# Side-chain swaps at a nanobody interface with an ArnR1-like domain

The target was an ArnR1-like winged helix-turn-helix domain-containing protein.

Target sequence, possibly a single domain of the protein: MVLVKHYRSRIRIYFEILETIRLEGRAPPTHILYRANLSHERLQRYLAELKQVGAIEELVEDGRRWYRLTAKGANLLAALRRVIEFMEALGLPC

Starting nanobody, numbered sequentially along the chain: QVQLQESGGGLVQAGGSLRLSCAASGNISNLYFMGWYRQAPGKEREFVAAIVVLNHKVYADSVKGRFTISRDNAKNTVYLQMNSLKPEDTAVYYCASQSEKYWGQGTQVTVSS

This is the structural model for those sequences.
Amino acid sequence: MVLVKHYRSRIRIYFEILETIRLEGRAPPTHILYRANLSHERLQRYLAELKQVGAIEELVEDGRRWYRLTAKGANLLAALRRVIEFMEALGLPC
Amino acid sequence: QVQLQESGGGLVQAGGSLRLSCAASGNISNLYFMGWYRQAPGKEREFVAAIVVLNHKVYADSVKGRFTISRDNAKNTVYLQMNSLKPEDTAVYYCASQSEKYWGQGTQVTVSS
Repeated sequence: MVLVKHYRSRIRIYFEILETIRLEGRAPPTHILYRANLSHERLQRYLAELKQVGAIEELVEDGRRWYRLTAKGANLLAALRRVIEFMEALGLPC
Repeated sequence: QVQLQESGGGLVQAGGSLRLSCAASGNISNLYFMGWYRQAPGKEREFVAAIVVLNHKVYADSVKGRFTISRDNAKNTVYLQMNSLKPEDTAVYYCASQSEKYWGQGTQVTVSS
């Protein structure tokens, strides 16, 4: 049996991660994993990149990790939405 | 307001190369899109290439493998390196920013056979 995977651009994946965090206010990694449909390893790479650019911050409470958007992250999310809309209007893969 | 100034256009033989530049000034703190479009005589303006947030680059199929977009953040300048030029690439090339909100005045590229 051949499995056909749905491929998303990195832009779409970043958007889905940040939108999940926005909708929940702050989100644990398990909710982001489920909503963004990523492996644990891939999710950790994306979260590290988003932390490095200052778009999200990690909170640790009672031994549990949570993520929330920074102001920079909210601006990035808005920009990603506009880029996705632009790419879709042009028929470009995203 | 964002001001865009293009440079680097000209006349070149088929197979040749040109590099276009687009310098941005004004309110440039939140540029999520910098890109290039072109318009040949009698044709609709078409998308060529863009560099967007997180340094993600997008190209039209007609230029993939021949054109390369890049950005120098220190100079707020985007470049379009155009290699292996064909007569079909002849057009006025426009720089655009913020998903087509701001436009430069255009620079002519003419590729002779």

All structures and effects on binding described here were predicted by computation, and none was measured in a laboratory.

## CDR2 and CDR3

Trial 1 applied H56Y/S99A to the starting design. The binder's H56, in CDR2, lay against target I11, while S99, in CDR3, only grazed target R82 and F86. The pair produced a predicted gain and became the running best. Y56 kept the contact with I11 and also reached target M87, and A99 settled against F86. The larger tyrosine ring plausibly bridged hydrophobic side chains that histidine could not span, and alanine may have suited a phenyl ring better than polar serine did. Since the swaps came together, neither could be credited alone.

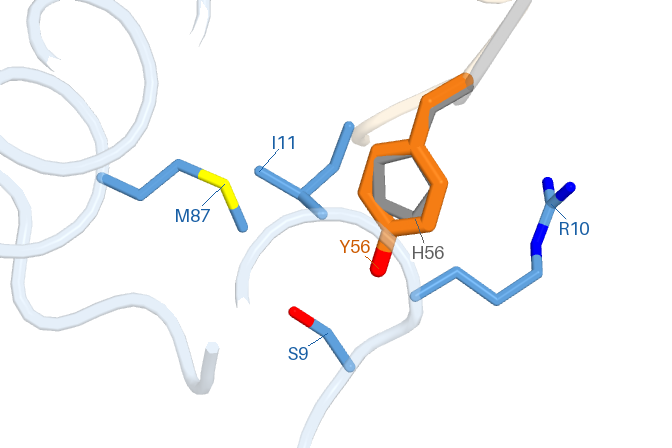
H56Y is shown with target S9, R10, I11 and M87, with the old side chain in gray, the new one in orange and the target's residues in blue. Each close-up shows one of several predicted models, with close polar atoms joined by dashes; the text follows the consensus of the predictions, so the two can differ.

Trial 2 introduced N55D in CDR2, where the asparagine made no lasting contact with the target. Predicted binding was essentially unchanged, and the running best was retained. D55 also stayed clear of the target, so its negative charge probably had little to attract or repel.

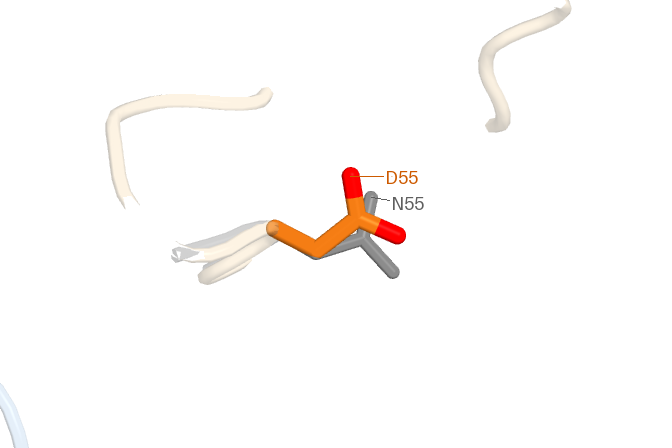
N55D is shown in close-up, with no target residue near enough to be drawn.

In trial 3, the swap was V58I, at a CDR2 valine that rested on target M87 in the running best. A predicted gain followed, and this design became the new running best, carrying H56Y/V58I/S99A. I58 touched target F86 as well as M87, and in CDR1 the binder's Y32 picked up target V83. Isoleucine keeps the branched shape of valine but adds a carbon, which probably let it fill a small space beside these nonpolar helix residues.

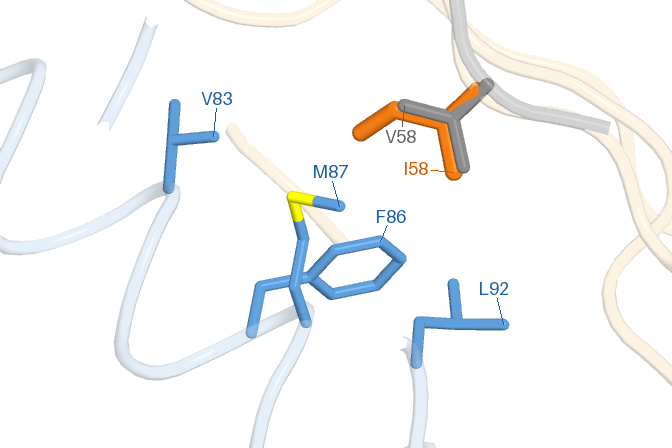
V58I is shown with target V83, F86, M87 and L92.

Trial 4 returned to N55D, now in the presence of I58, with N55 still making no stable contact with the target. There was again no appreciable predicted change, and the swap was not kept. The aspartate found no partner in this background either, consistent with a position outside the binding surface.

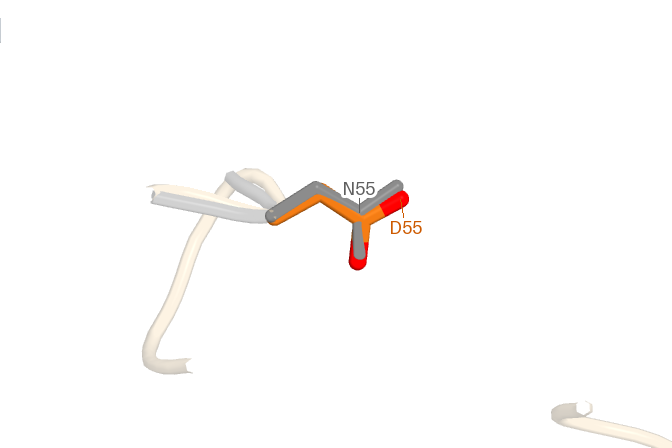
N55D is shown in the design carrying I58, with no target residue within drawing range.

Trial 5 shortened a CDR3 side chain with Q98N. The glutamine had no persistent contact with the target. The variant came out about level with the running best in predicted binding and did not replace it. N98 likewise stayed off the target, although the neighbouring A99 regained a contact with target F86 that the running best lacked. Exchanging one amide for another away from the interface apparently mattered little.

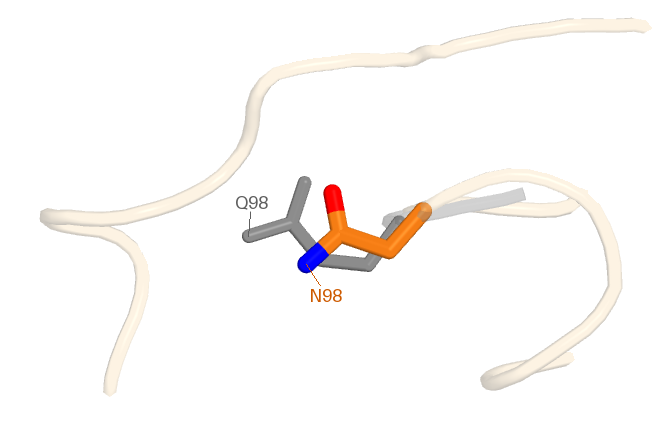
Q98N is shown in close-up, with no target residue close enough to appear.

## The face opposite target V83 and F86

Trial 6 combined F33M/V52A. The binder's F33, in CDR1, sat against target F86, and V52, in CDR2, against target V83. The predicted effect was neutral, leaving the running best in place. M33 and A52 each kept the partner of the residue they replaced, and the binder's V53 additionally touched target A79. Flexible, nonpolar methionine could plausibly stand in for a ring against F86, but this trial could not distinguish two harmless swaps from two that offset each other.

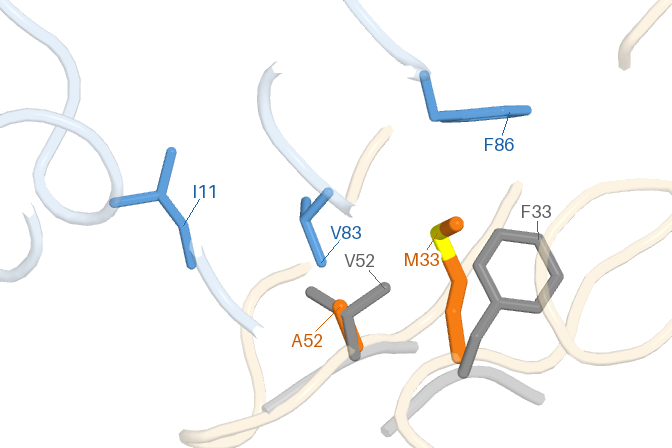
F33M/V52A is shown with target I11, V83 and F86.

Trial 7 replaced two binder tyrosines through Y32Q/Y56I. Y32 had covered target A79, R82 and V83, and Y56 had spanned target I11 and M87. The result was a large predicted loss, and the variant was discarded. Q32 held no stable contact with the target. I56 gave up M87 and lay against target R10, I11 and Y14, while the binder's I58 also reached I11. A polar, flexible glutamine was probably a poor substitute for a broad ring on the helix surface, and isoleucine may have been too short to bridge to M87. How the loss divided between them was unresolved.

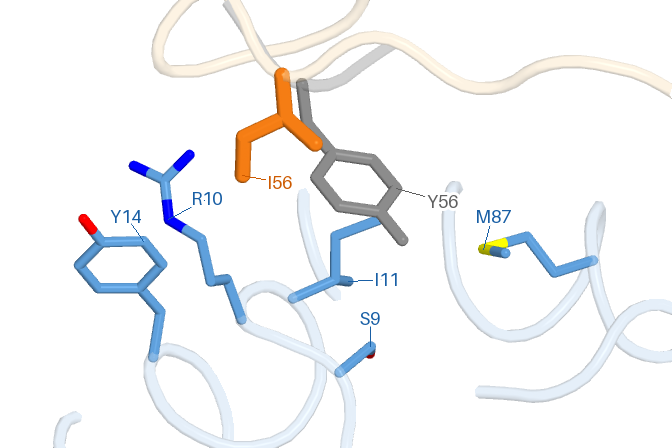
Y56I is shown with target S9, R10, I11, Y14 and M87.

F33G/E100R was examined in trial 8. The binder's F33 leaned on target F86, whereas E100, in CDR3, had no lasting target contact in the running best. This pair gave a predicted loss and was not carried forward. G33 made no stable contact, and R100 only brushed target A89 and L90. The binder's A50 and Q98 now met F86 and its V53 met target A79, but Y32 lost target V83 and the binder's L54 lost target V53. Removing the ring may have left a hollow that its neighbours filled imperfectly, although the charge reversal beside nonpolar target residues could also have contributed.

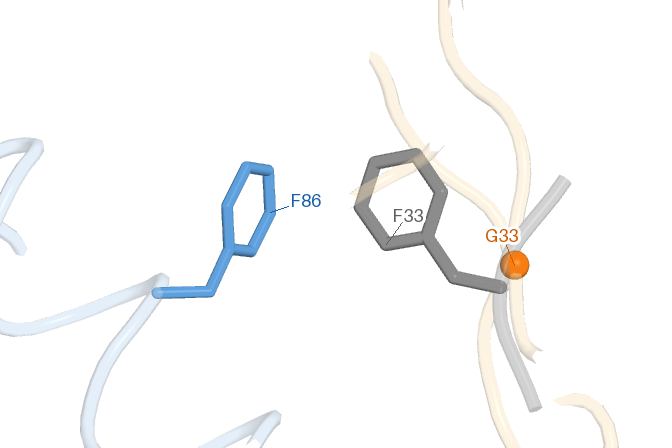
F33G is shown with target F86.

## The tip of CDR2 and its flanks

Trial 9 made the single swap V53L. The binder's V53 nestled against L76 and L80 on a target helix. A large predicted loss ruled the variant out. No reliable binding arrangement was obtained, so no contacts could be assigned to L53. Leucine is hydrophobic like valine, but it is longer and branches farther from the backbone, which suggested that this site was sensitive to size and shape.

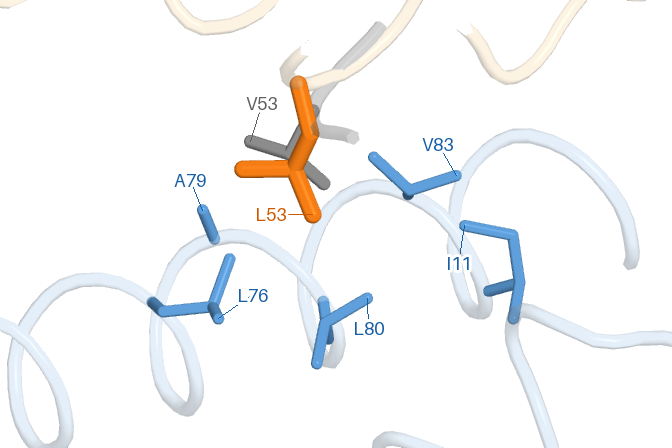
V53L is shown with target I11, L76, A79, L80 and V83, with the variant laid onto the earlier design's pose.

Trial 10 paired Y32D/V53W, altering the binder tyrosine that lay over target A79, R82 and V83 and the binder valine that met target L76 and L80. Here the predicted loss was large, and the running best stood. The nanobody could not be placed on the target with confidence. Tryptophan may have been too bulky for a site that had not accepted leucine, and aspartate, despite the nearby R82, offered little nonpolar surface for A79 and V83. Either swap might have been sufficient.

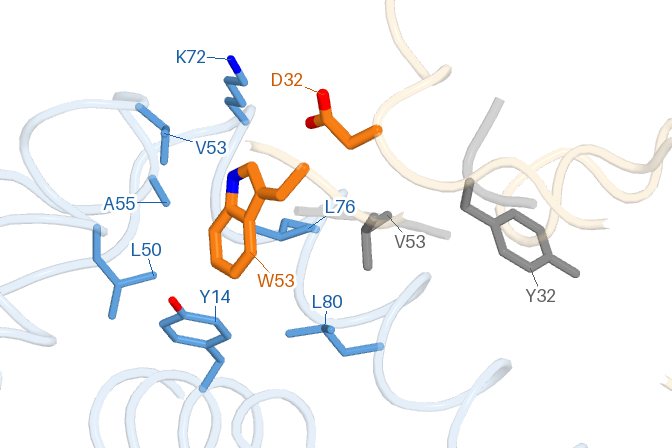
Y32D/V53W is shown with target Y14, L50, V53, A55, K72, L76 and L80.

In trial 11, V52A was made alone, trimming the binder valine that touched target V83. It brought a predicted loss and was set aside. A52 still touched V83, and the binder's V53 and A99 gained target A79 and F86, respectively, but the binder's L54 parted from target V53. The smaller side chain probably supported the loop less well and allowed it to shift. Because the same swap had been neutral alongside F33M, methionine may have compensated in trial 6, though the contacts did not reveal how.

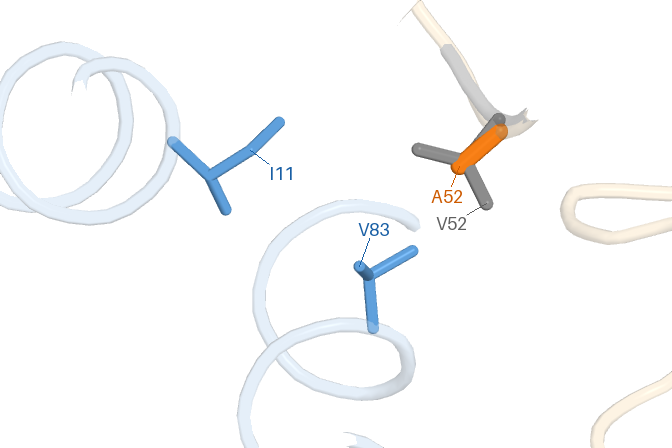
V52A is shown with target I11 and V83.

Trial 12 placed a ring in CDR2 with I58F, where isoleucine had contacted target F86 and M87. The swap incurred a large predicted loss and was dropped. F58 retained only M87. The binder's framework residue F47 also lost F86, and L54 lost target V53; new contacts from the binder's A99 and E100 to F86 did not make up the difference. Together with trial 3, this suggested a space that valine underfilled, isoleucine fitted and a rigid phenyl ring overcrowded.

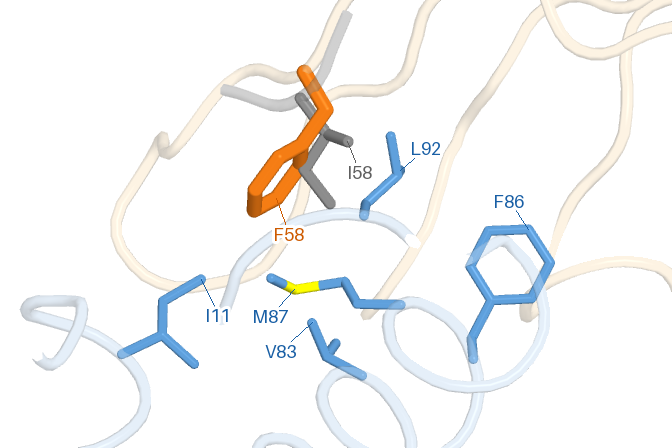
I58F is shown with target I11, V83, F86, M87 and L92.

Trial 13 enlarged two CDR2 residues with V52F/L54W. The binder's V52 had rested on target V83, and L54 had sat among target Y14, V53 and L76. The outcome was a large predicted loss, so neither swap was kept. No dependable model of the complex emerged. Two large aromatic groups may have prevented the loop from seating against the target helices, but their individual effects could not be separated.

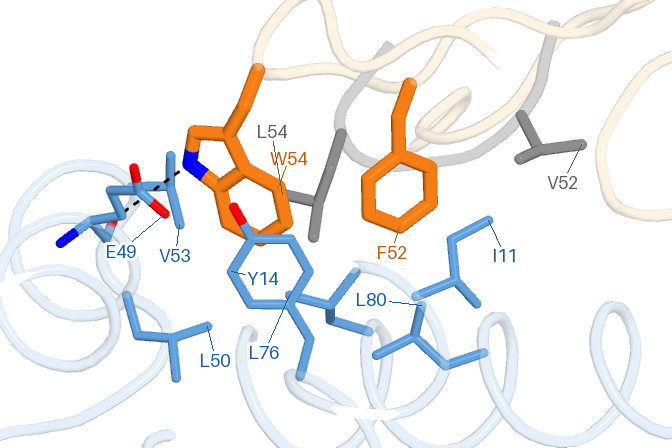
V52F/L54W is shown with target I11, Y14, E49, L50, V53, L76 and L80.

## CDR1 and CDR2 along the target helices

Trial 14 removed two hydroxyl groups through Y32F/Y56F. The binder's Y32 contacted target A79, R82 and V83, and Y56 contacted target I11 and M87. Relative to the running best this was a predicted loss, and both tyrosines were retained. F32 kept the same partners, whereas F56 left M87 and lay against target R10, I11 and Y14, as I56 had. The binder's V53 gained target A79, and L54 lost target V53. The hydroxyl at position 56 may have helped orient the ring toward M87. A role for the other hydroxyl could not be excluded, since Y32 had formed a hydrogen bond to R82 in the starting design, although that bond was not evident in the running best.

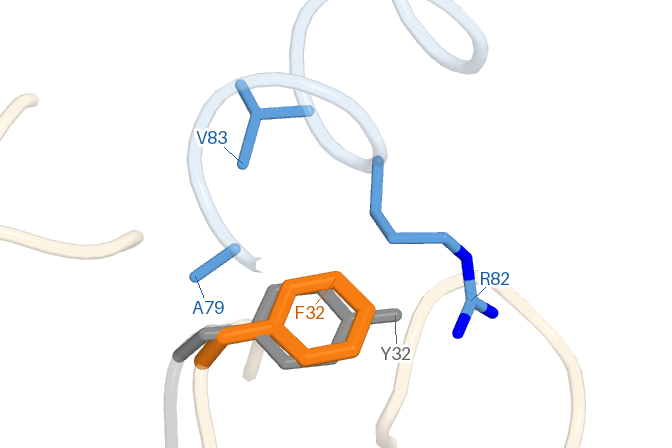
Y32F is shown with target A79, R82 and V83.

Trial 15 introduced V53P at the binder valine lying against target L76 and L80. A predicted loss resulted, and the running best was unchanged. P53 held on to L76 but no longer reached L80. Proline is compact enough that it probably avoided crowding, but its ring folds back onto the backbone, which may have reduced its reach and constrained the loop.

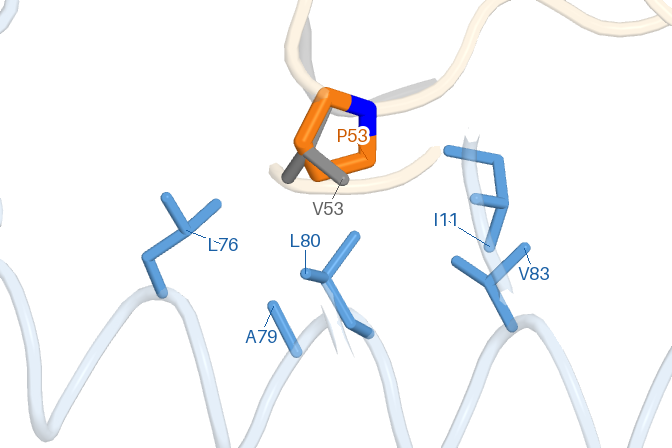
V53P is shown with target I11, L76, A79, L80 and V83.

The swap in trial 16 was Y32V, at the CDR1 ring that extended across target A79, R82 and V83. It registered as a predicted loss and was not adopted. V32 touched only A79. Nonpolar character alone thus appeared insufficient here, and the length and flat face of an aromatic ring were probably needed to reach R82 and V83.

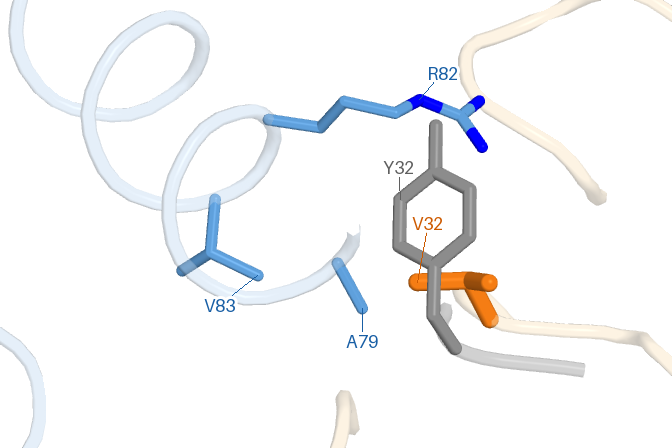
Y32V is shown with target A79, R82 and V83.

Trial 17 added one carbon with V53I, at the binder position in contact with target L76 and L80. The predicted loss was large, and valine stayed. I53 kept both leucines and also touched target A79, but the binder's Y32 lost target V83 and its L54 lost target V53. The extra bulk may have wedged the neighbouring residues away from the target. The same valine-to-isoleucine swap had given a predicted gain at position 58, so its value seemed to depend on the room available.

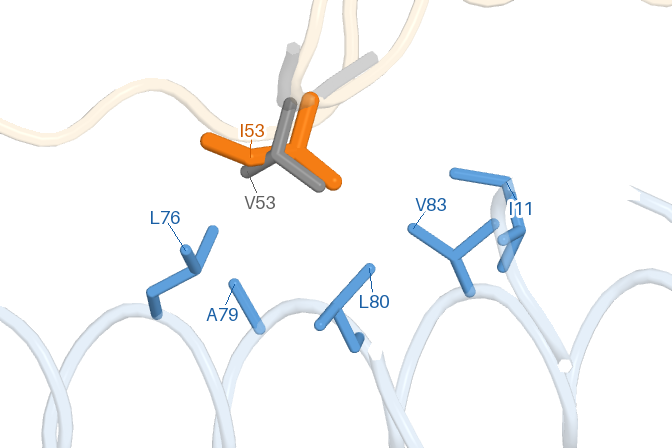
V53I is shown with target I11, L76, A79, L80 and V83.

## The assembled interface

The best design overall was that of trial 3, carrying H56Y/V58I/S99A. It showed a large predicted gain over the starting nanobody, and its interface was modelled with confidence.

Final sequence: QVQLQESGGGLVQAGGSLRLSCAASGNISNLYFMGWYRQAPGKEREFVAAIVVLNYKIYADSVKGRFTISRDNAKNTVYLQMNSLKPEDTAVYYCASQAEKYWGQGTQVTVSS

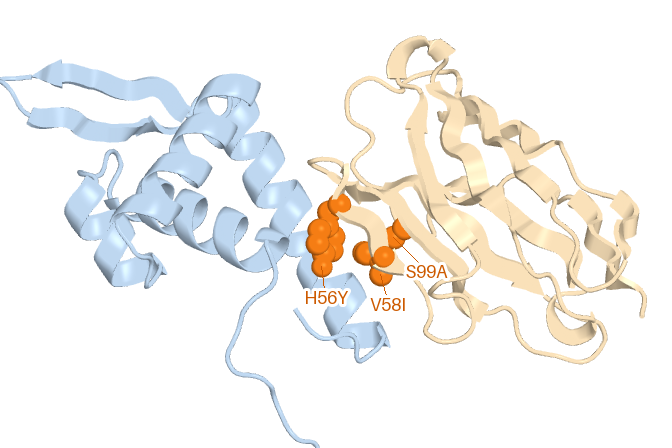
The whole final complex is shown with the target in pale blue, the binder in pale orange and the side chains that differ from the start as orange spheres.

## What the target wants from a binder

The predictions favored close, largely hydrophobic packing along the target helix bearing L76, A79, L80, R82, V83, F86, M87 and L90, extending to target I11, Y14 and V53. CDR2 carried much of this interface and did best with aliphatic side chains of particular sizes: valine at binder position 52 against V83, valine at 53 against L76 and L80, and isoleucine at 58 against F86 and M87. Leucine at 54 reached target Y14, V53 and L76, although it was never varied alone.

Around this core, the predictions favored tyrosine at binder position 32, across A79, R82 and V83, and tyrosine at 56, between I11 and M87, with the evidence for the latter coming only from paired swaps. Target F86 appeared to want a substantial nonpolar partner at position 33, either phenylalanine or possibly methionine. It was also covered, along with L90, by framework F47, which was never swapped. The conservative swaps at binder positions 55 and 98 made little predicted difference, and the contribution of A99 remained uncertain.

The predictions argued most strongly against enlarging binder V53, even by one carbon, and against placing phenylalanine at 58. They also disfavored proline at 53, alanine alone at 52 and valine at 32, as well as the paired swaps that put polar residues at 32, glycine at 33 or large rings at 52 and 54. A new contact was not enough for a predicted gain, and the favored side chains were those that filled the available space while leaving their neighbours seated on the target.